Engineer: The target is the phage tail terminator protein from Zoogloea sp.: MIPDLPSVVTARLRAECAVLRDVGSAAGLDAVEDHLAAVPAAYVIPLAERPTEPPTAAQFSQLVDVAVGVVVVVSNASAYGERDISELVAVRRAVFAALLSWVPEGCLQGFAFGGGCLIKLSNNLLWWQDDFVTNYQEVL

The starting nanobody, numbered sequentially along its chain: EVQLVESGGGLVQAGGSLRLFCAASGFTVSSSNMAWLRQAPGKRREWVALIESDGFIAYADSVKDRFTISRDNAKNTVSLQMNSLKPEDTAIYFCARPLGIFDWLWGQGTQVTVSS

This is the structural model for those sequences.
């Protein structure tokens, strides 16, 4: 049985990342923008599931890869023409410390990092998404 | 062909140091996210260190301040300097590159054994 990963990850981040003033989950990136309350913040969004090879011969079951995105939002302080990314770095490090190799309830492996990218720079905010992957066993 | 080959593992006394290397071929390390992971006998593979193409670096709490990840763009390698080694650091160490959300390139690993 798959856990509600966005909710599970949200709870983990609230418990482990004191640097975050707000943590939540959302159906997607557009919904995150609608709910921004305070920064630094992190929002967990579902990304993808992928069944992997093959189910066991004695039972119809399969290993399912599952990914969530963690969207961090920090102040985009641009003093003297240079971007100060120290807050982004500190927040991302806290998220990585909380999630990497941690096994969520209902999952079989610890989270692995799946990549990250800048989402946008607007309204004095920096939006960055890091992707995290784990897996679970699905009985068919 | 795209490959990662780890080297530099061995036997070392507790408190000692060791430097691991990961040689990459078929792609450029400087434009890639690269990671070190490890797997002790009977345990899950766990994250150790990450270096991103933009220079962001992160460490697992268990190795923070003892291990240093770096890359050498001229040699197209990633390395892991391991200081103040403890018996619990004994593991096979793997170099890895995320290729996509579900895809990773892995090396074969190099054994590190820390004796008490």

Analyst: All structures and outcomes here are inferred from computational predictions, and none is measured.

Engineer: The first mutant is Pro98Thr, in the binder's CDR3, where the proline only grazes target Phe113. What happens?

Analyst: Predicted affinity rises, and the mutant becomes the incumbent. Threonine touches Phe113 just as lightly, so the contacts don't explain the gain. Releasing proline's constraint on the backbone may help the loop settle.

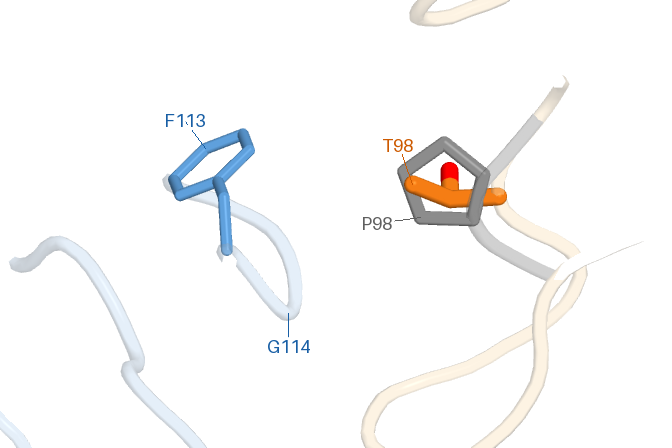
Pro98Thr beside target Phe113 and Gly114, with the old side chain in gray, the new one in orange and target residues in blue. The close-ups each come from a single predicted structure, whose polar contacts are dashed; the description keeps to bonds found in a majority of the models.

Engineer: In CDR2, Phe56 lies against Val89, Arg92, Arg93 and Phe96 on a target helix. How does Phe56Leu fare?

Analyst: It is predicted to be very harmful, and the binder can no longer be placed with confidence. Leucine is still hydrophobic, but it probably can't cover this stretch of helix as a broad, flat ring does.

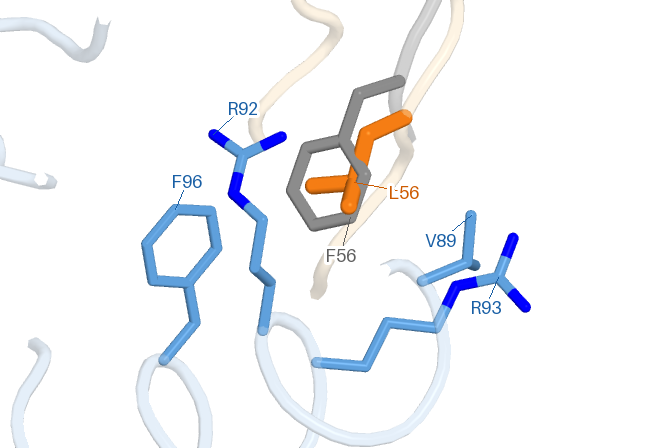
Phe56Leu with target Val89, Arg92, Arg93 and Phe96.

Engineer: Leu50, also in CDR2, rests on target Phe96 and Phe113. What about giving it a ring of its own with Leu50Phe?

Analyst: Predicted affinity falls, so leucine stays. No reliable binding pose emerges. Aromatic rings often pack well together, but the space beside these target rings may only fit something smaller.

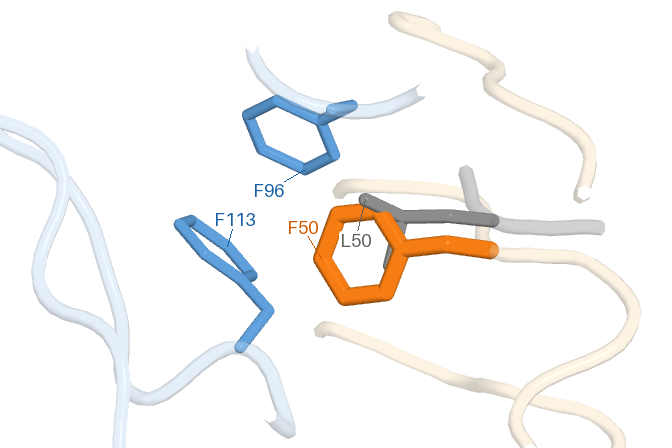
Leu50Phe with target Phe96 and Phe113.

Engineer: Gly100 in CDR3 just brushes target Gly114. What does Gly100Tyr do?

Analyst: Predicted affinity falls sharply, and the arrangement of the complex becomes uncertain. Glycine has little contact to lose, so the loop may depend on its small size or on backbone angles that other residues adopt less easily.

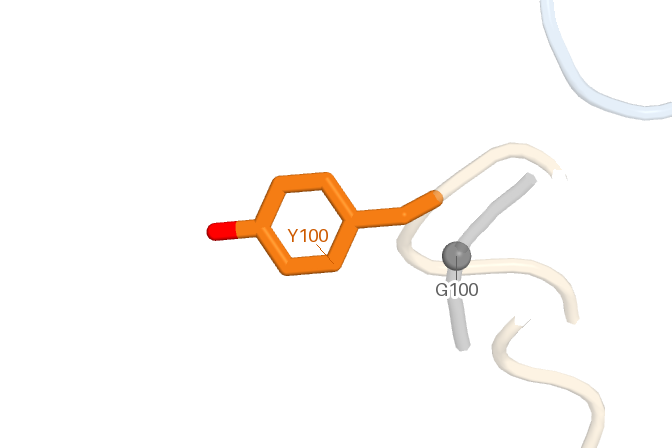
Gly100Tyr, with no target residue near enough to be drawn.

Engineer: Back to binder Leu50, against target Phe96 and Phe113. How about Leu50Tyr?

Analyst: That edit is predicted to be harmful and leaves no dependable pose. Both aromatic replacements lose to leucine, which suggests the trouble is the ring's bulk or shape, with or without a hydroxyl.

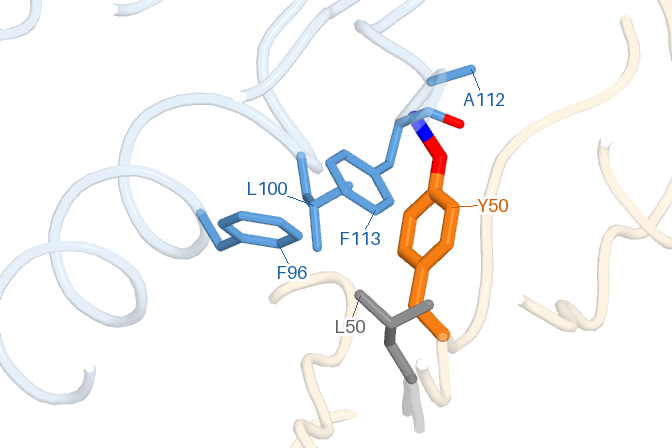
Leu50Tyr among target Phe96, Leu100, Ala112 and Phe113.

Engineer: Next is Ala58Ser + Trp104Lys. Ala58 in CDR2 sits against target Phe96, and Trp104 in CDR3 skims target Ala112. What is the result?

Analyst: The pair is predicted to be very harmful, with the binder's placement left unresolved. Serine may be too polar beside Phe96, or lysine may support CDR3 poorly. Because the edits come together, neither can be blamed alone.

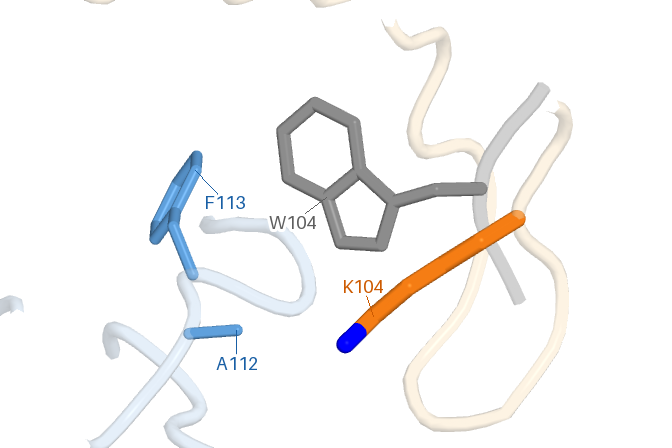
The Trp104Lys edit with target Ala112 and Phe113.

Engineer: Gly100Ala adds only a methyl group where the binder's glycine lightly touches target Gly114. What follows?

Analyst: Predicted affinity falls, though less than with tyrosine. Alanine makes no consistent contact with the target. That even a methyl carries a cost hints that the loop needs glycine's backbone freedom.

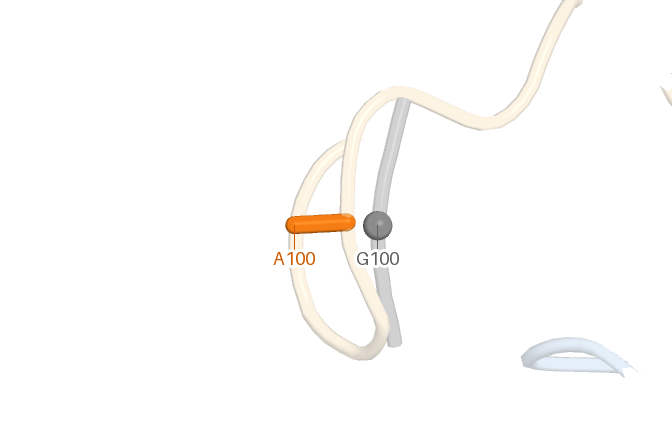
Gly100Ala, with no target residue within drawing distance.

Engineer: And Phe56Ser, replacing the binder ring that covers target Val89, Arg92, Arg93 and Phe96?

Analyst: There is a large fall in predicted affinity, and no trustworthy pose. A small polar side chain presumably leaves bare the helix's nonpolar surface, including the arginines' carbon stems. Along with the leucine result, this points to a need for the ring.

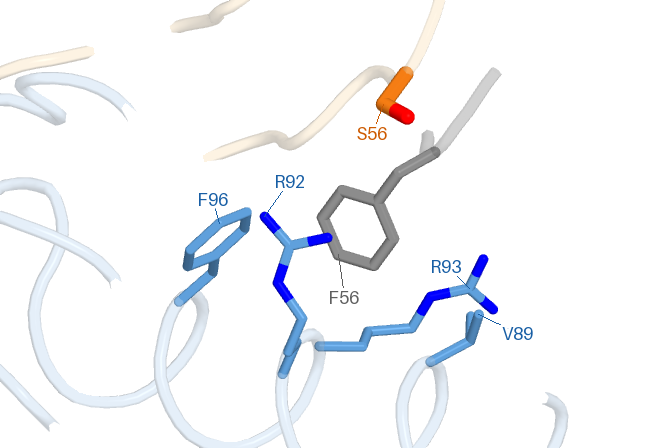
Phe56Ser facing target Val89, Arg92, Arg93 and Phe96.

Engineer: Binder Trp104 has only a glancing contact with target Ala112. What if Trp104Gly removes the side chain?

Analyst: It is predicted to be very harmful, and the binder has no well-defined position. So faint a contact doesn't account for the loss. Glycine may make this end of CDR3 too flexible, which would not mean that only tryptophan can serve here.

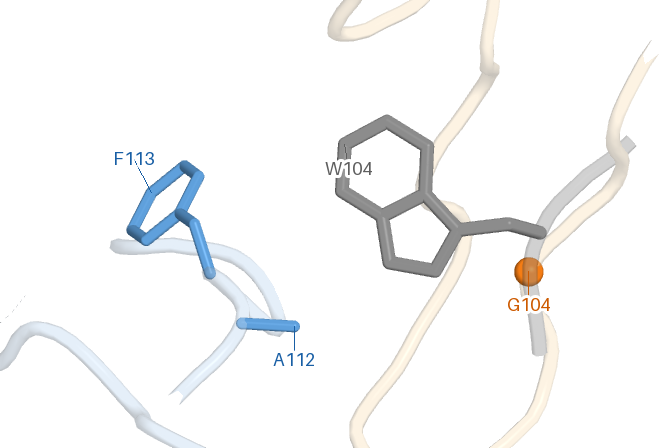
Trp104Gly near target Ala112 and Phe113.

Engineer: In CDR1, Asn33 sits at the fringe of target Phe113 and Gly115. How does Asn33Asp do?

Analyst: It is predicted to be helpful, so the incumbent now carries Asp33 and Thr98. Aspartate keeps the same light contacts, while framework Trp47 regains a contact with target Phe96 that it has in the starting design. The edit adds negative charge with little change in shape, but no salt bridge appears for it, and the cause of the gain is unclear.

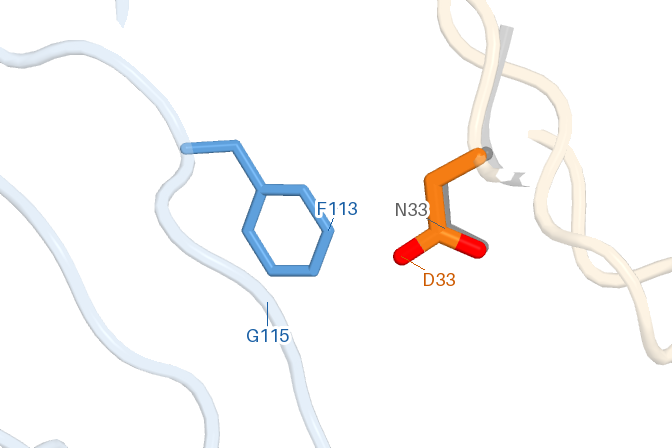
Asn33Asp with target Phe113 and Gly115.

Engineer: Phe102 in CDR3 lies across the target's strands, on Ala48, Arg50, Asp65, Val66, Ala67 and Val133. What about Phe102Tyr?

Analyst: Predicted affinity falls. Tyrosine makes a hydrogen bond to the backbone of target Ala48 and still meets Arg50, Asp65 and Val133, but it loses Val66 and Ala67. Accommodating the hydroxyl probably shifts the ring, and the new bond doesn't seem to repay the lost packing.

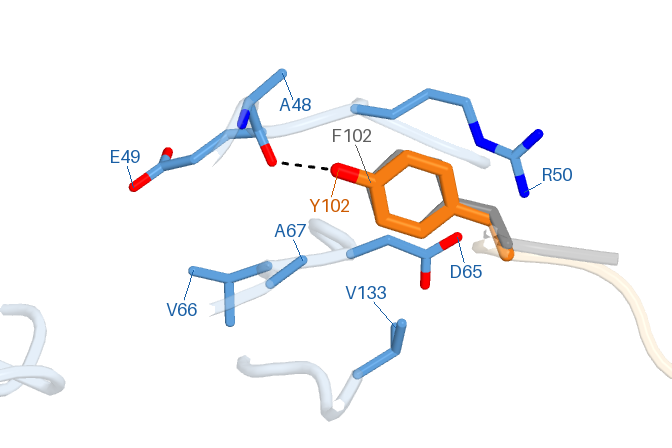
Phe102Tyr with target Ala48, Glu49, Arg50, Asp65, Val66, Ala67 and Val133.

Engineer: Now Thr98Ile + Trp104Val. In the incumbent, Thr98 has no stable target contact, while Trp104 leans on target Phe113 and hydrogen-bonds to its backbone. How does this mutant compare?

Analyst: Predicted affinity rises greatly, and both edits enter the incumbent. Ile98 packs against target Phe113 and Gly114, whereas Val104 has no lasting contact. Binder Ile101 gains a backbone-to-backbone hydrogen bond with target Gly114 and reaches target Val133. Meanwhile, binder Phe102 loses target Val66, and binder Asp103 loses its salt bridge to target Arg50.

CDR3 appears to reseat itself, with the new packing and backbone pairing outweighing what is given up. This mutant alone can't divide the credit between the edits.

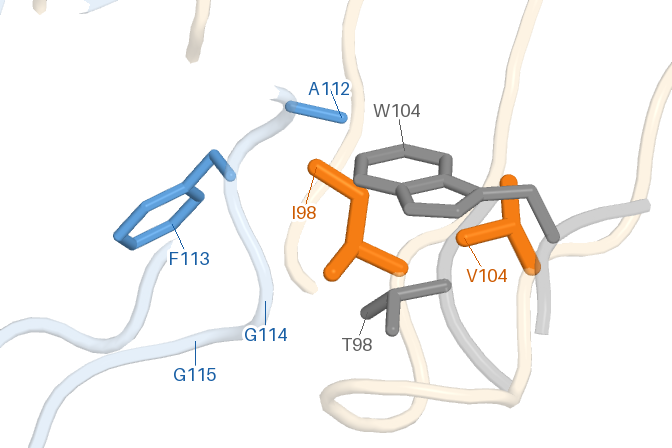
Thr98Ile + Trp104Val with target Ala112, Phe113, Gly114 and Gly115.

Engineer: Binder Gly100 still only grazes target Gly114. What does Gly100Arg do in this setting?

Analyst: It is predicted to be harmful. Arginine makes the same marginal contact, although binder Phe102 recovers a hydrogen bond to the backbone of target Arg50 and packing with target Val66. Those contacts don't explain the loss. With alanine, tyrosine and arginine all behind glycine, a backbone preference is the likeliest reading.

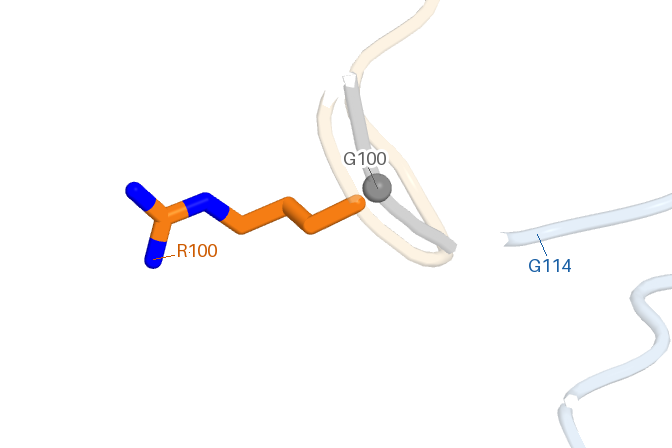
Gly100Arg beside target Gly114.

Engineer: Ile98Pro restores the binder's original proline, where isoleucine now presses on target Phe113 and Gly114. What happens with Val104 still in place?

Analyst: Predicted affinity falls steeply. Proline scarcely reaches Phe113, and binder Glu52 loses its contact with that ring. Binder Ile101 gives up its hydrogen bond to target Gly114 and its contact with Val133, touching target Leu47 instead, while Phe102 regains its earlier links to target Arg50 and Val66. The loop seems to slip back, so Val104 without Ile98 doesn't look sufficient for the new arrangement.

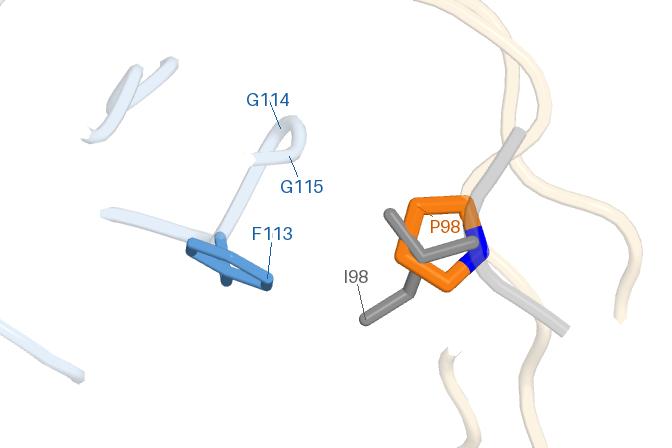
Ile98Pro with target Phe113, Gly114 and Gly115.

Engineer: Consider Glu52Trp + Phe56Leu in CDR2. Glu52 forms a salt bridge with target Arg92, touches Phe113 and lies near the like charge of Asp130. Phe56 covers target Val89, Arg92, Arg93 and Phe96. What is the outcome?

Analyst: Together they are predicted to be very harmful, and no convincing pose remains. Tryptophan removes a possible repulsion but can't form the salt bridge. Since Phe56Leu alone already causes a large predicted loss, this says little about position 52.

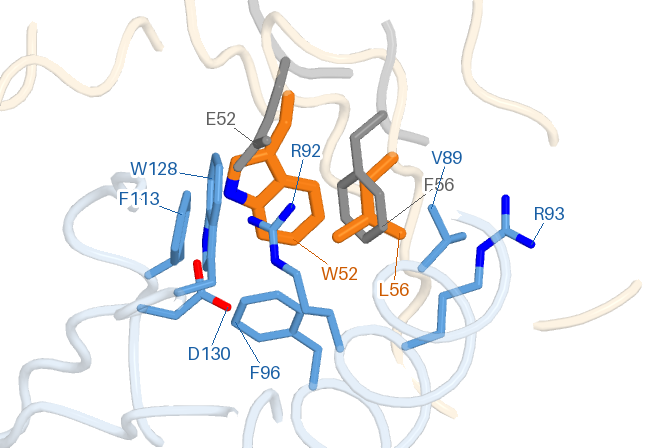
Glu52Trp + Phe56Leu with target Val89, Arg92, Arg93, Phe96, Phe113, Trp128 and Asp130.

Engineer: What about Ile98Tyr, putting a ring where the binder's isoleucine meets target Phe113 and Gly114?

Analyst: Predicted affinity falls. Tyrosine keeps Phe113 but not Gly114, and the surrounding contacts change as they do with proline, including the loss of Ile101's backbone hydrogen bond. Reaching Phe113 is apparently not enough to hold the loop in place.

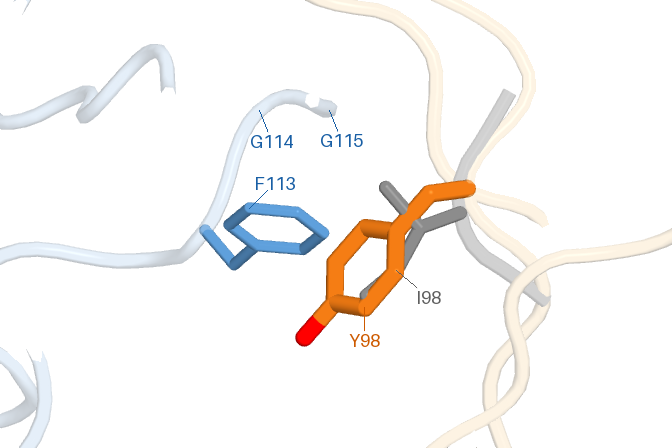
Ile98Tyr alongside target Phe113, Gly114 and Gly115.

Engineer: Ile98Leu swaps that same residue, on target Phe113 and Gly114, for its isomer. How does it fare?

Analyst: It is predicted to be very harmful. Leucine packs only against Phe113, and binder Ile101 again trades target Gly114 and Val133 for Leu47. With size and hydrophobicity nearly unchanged, shape is the likely cause. Isoleucine branches next to the backbone, as does the threonine that outperforms proline, and such branching favors an extended chain that may suit pairing with the target.

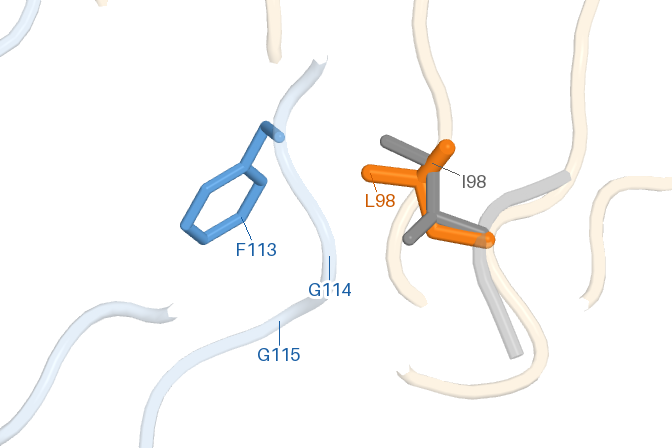
Ile98Leu next to target Phe113, Gly114 and Gly115.

Engineer: Which design is best overall?

Analyst: The incumbent with Asn33Asp + Pro98Ile + Trp104Val relative to the start. Its predicted affinity is far higher, and its interface is modelled with confidence: EVQLVESGGGLVQAGGSLRLFCAASGFTVSSSDMAWLRQAPGKRREWVALIESDGFIAYADSVKDRFTISRDNAKNTVSLQMNSLKPEDTAIYFCARILGIFDVLWGQGTQVTVSS

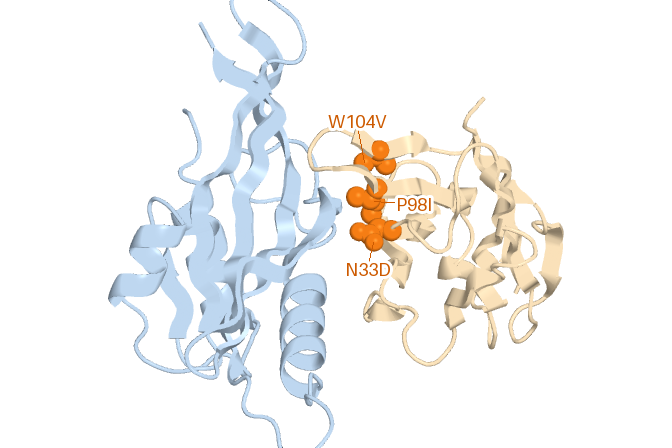
The whole final complex, with the target in pale blue, the binder in pale orange and side chains that differ from the start as orange spheres.

Engineer: So what does this target want from a binder?

Analyst: The predictions favor closely fitted hydrophobic side chains. On the binder, that means phenylalanine at 56 over the target helix, leucine at 50 against target Phe96 and Phe113, and phenylalanine at 102 on the strands. They favor isoleucine at 98, which goes with backbone pairing between binder Ile101 and target Gly114, as well as glycine at 100 and aspartate at 33. Valine serves at 104 alongside Ile98.

Other binder contacts persist without being tested alone. Glu52 pairs with target Arg92, Ile57 hydrogen-bonds with target Arg93, and Ala58 meets target Phe96. In the framework, Trp47 rests on target Phe96 and Leu100, and Arg44 reaches target Val103 and Leu108.

The predictions disfavor smaller side chains at binder position 56, aromatic rings at 50, a hydroxyl on the ring at 102, a side chain at 100 and glycine at 104. At 98 they disfavor proline, tyrosine and even leucine, so matching the shape appears to matter as much as being hydrophobic.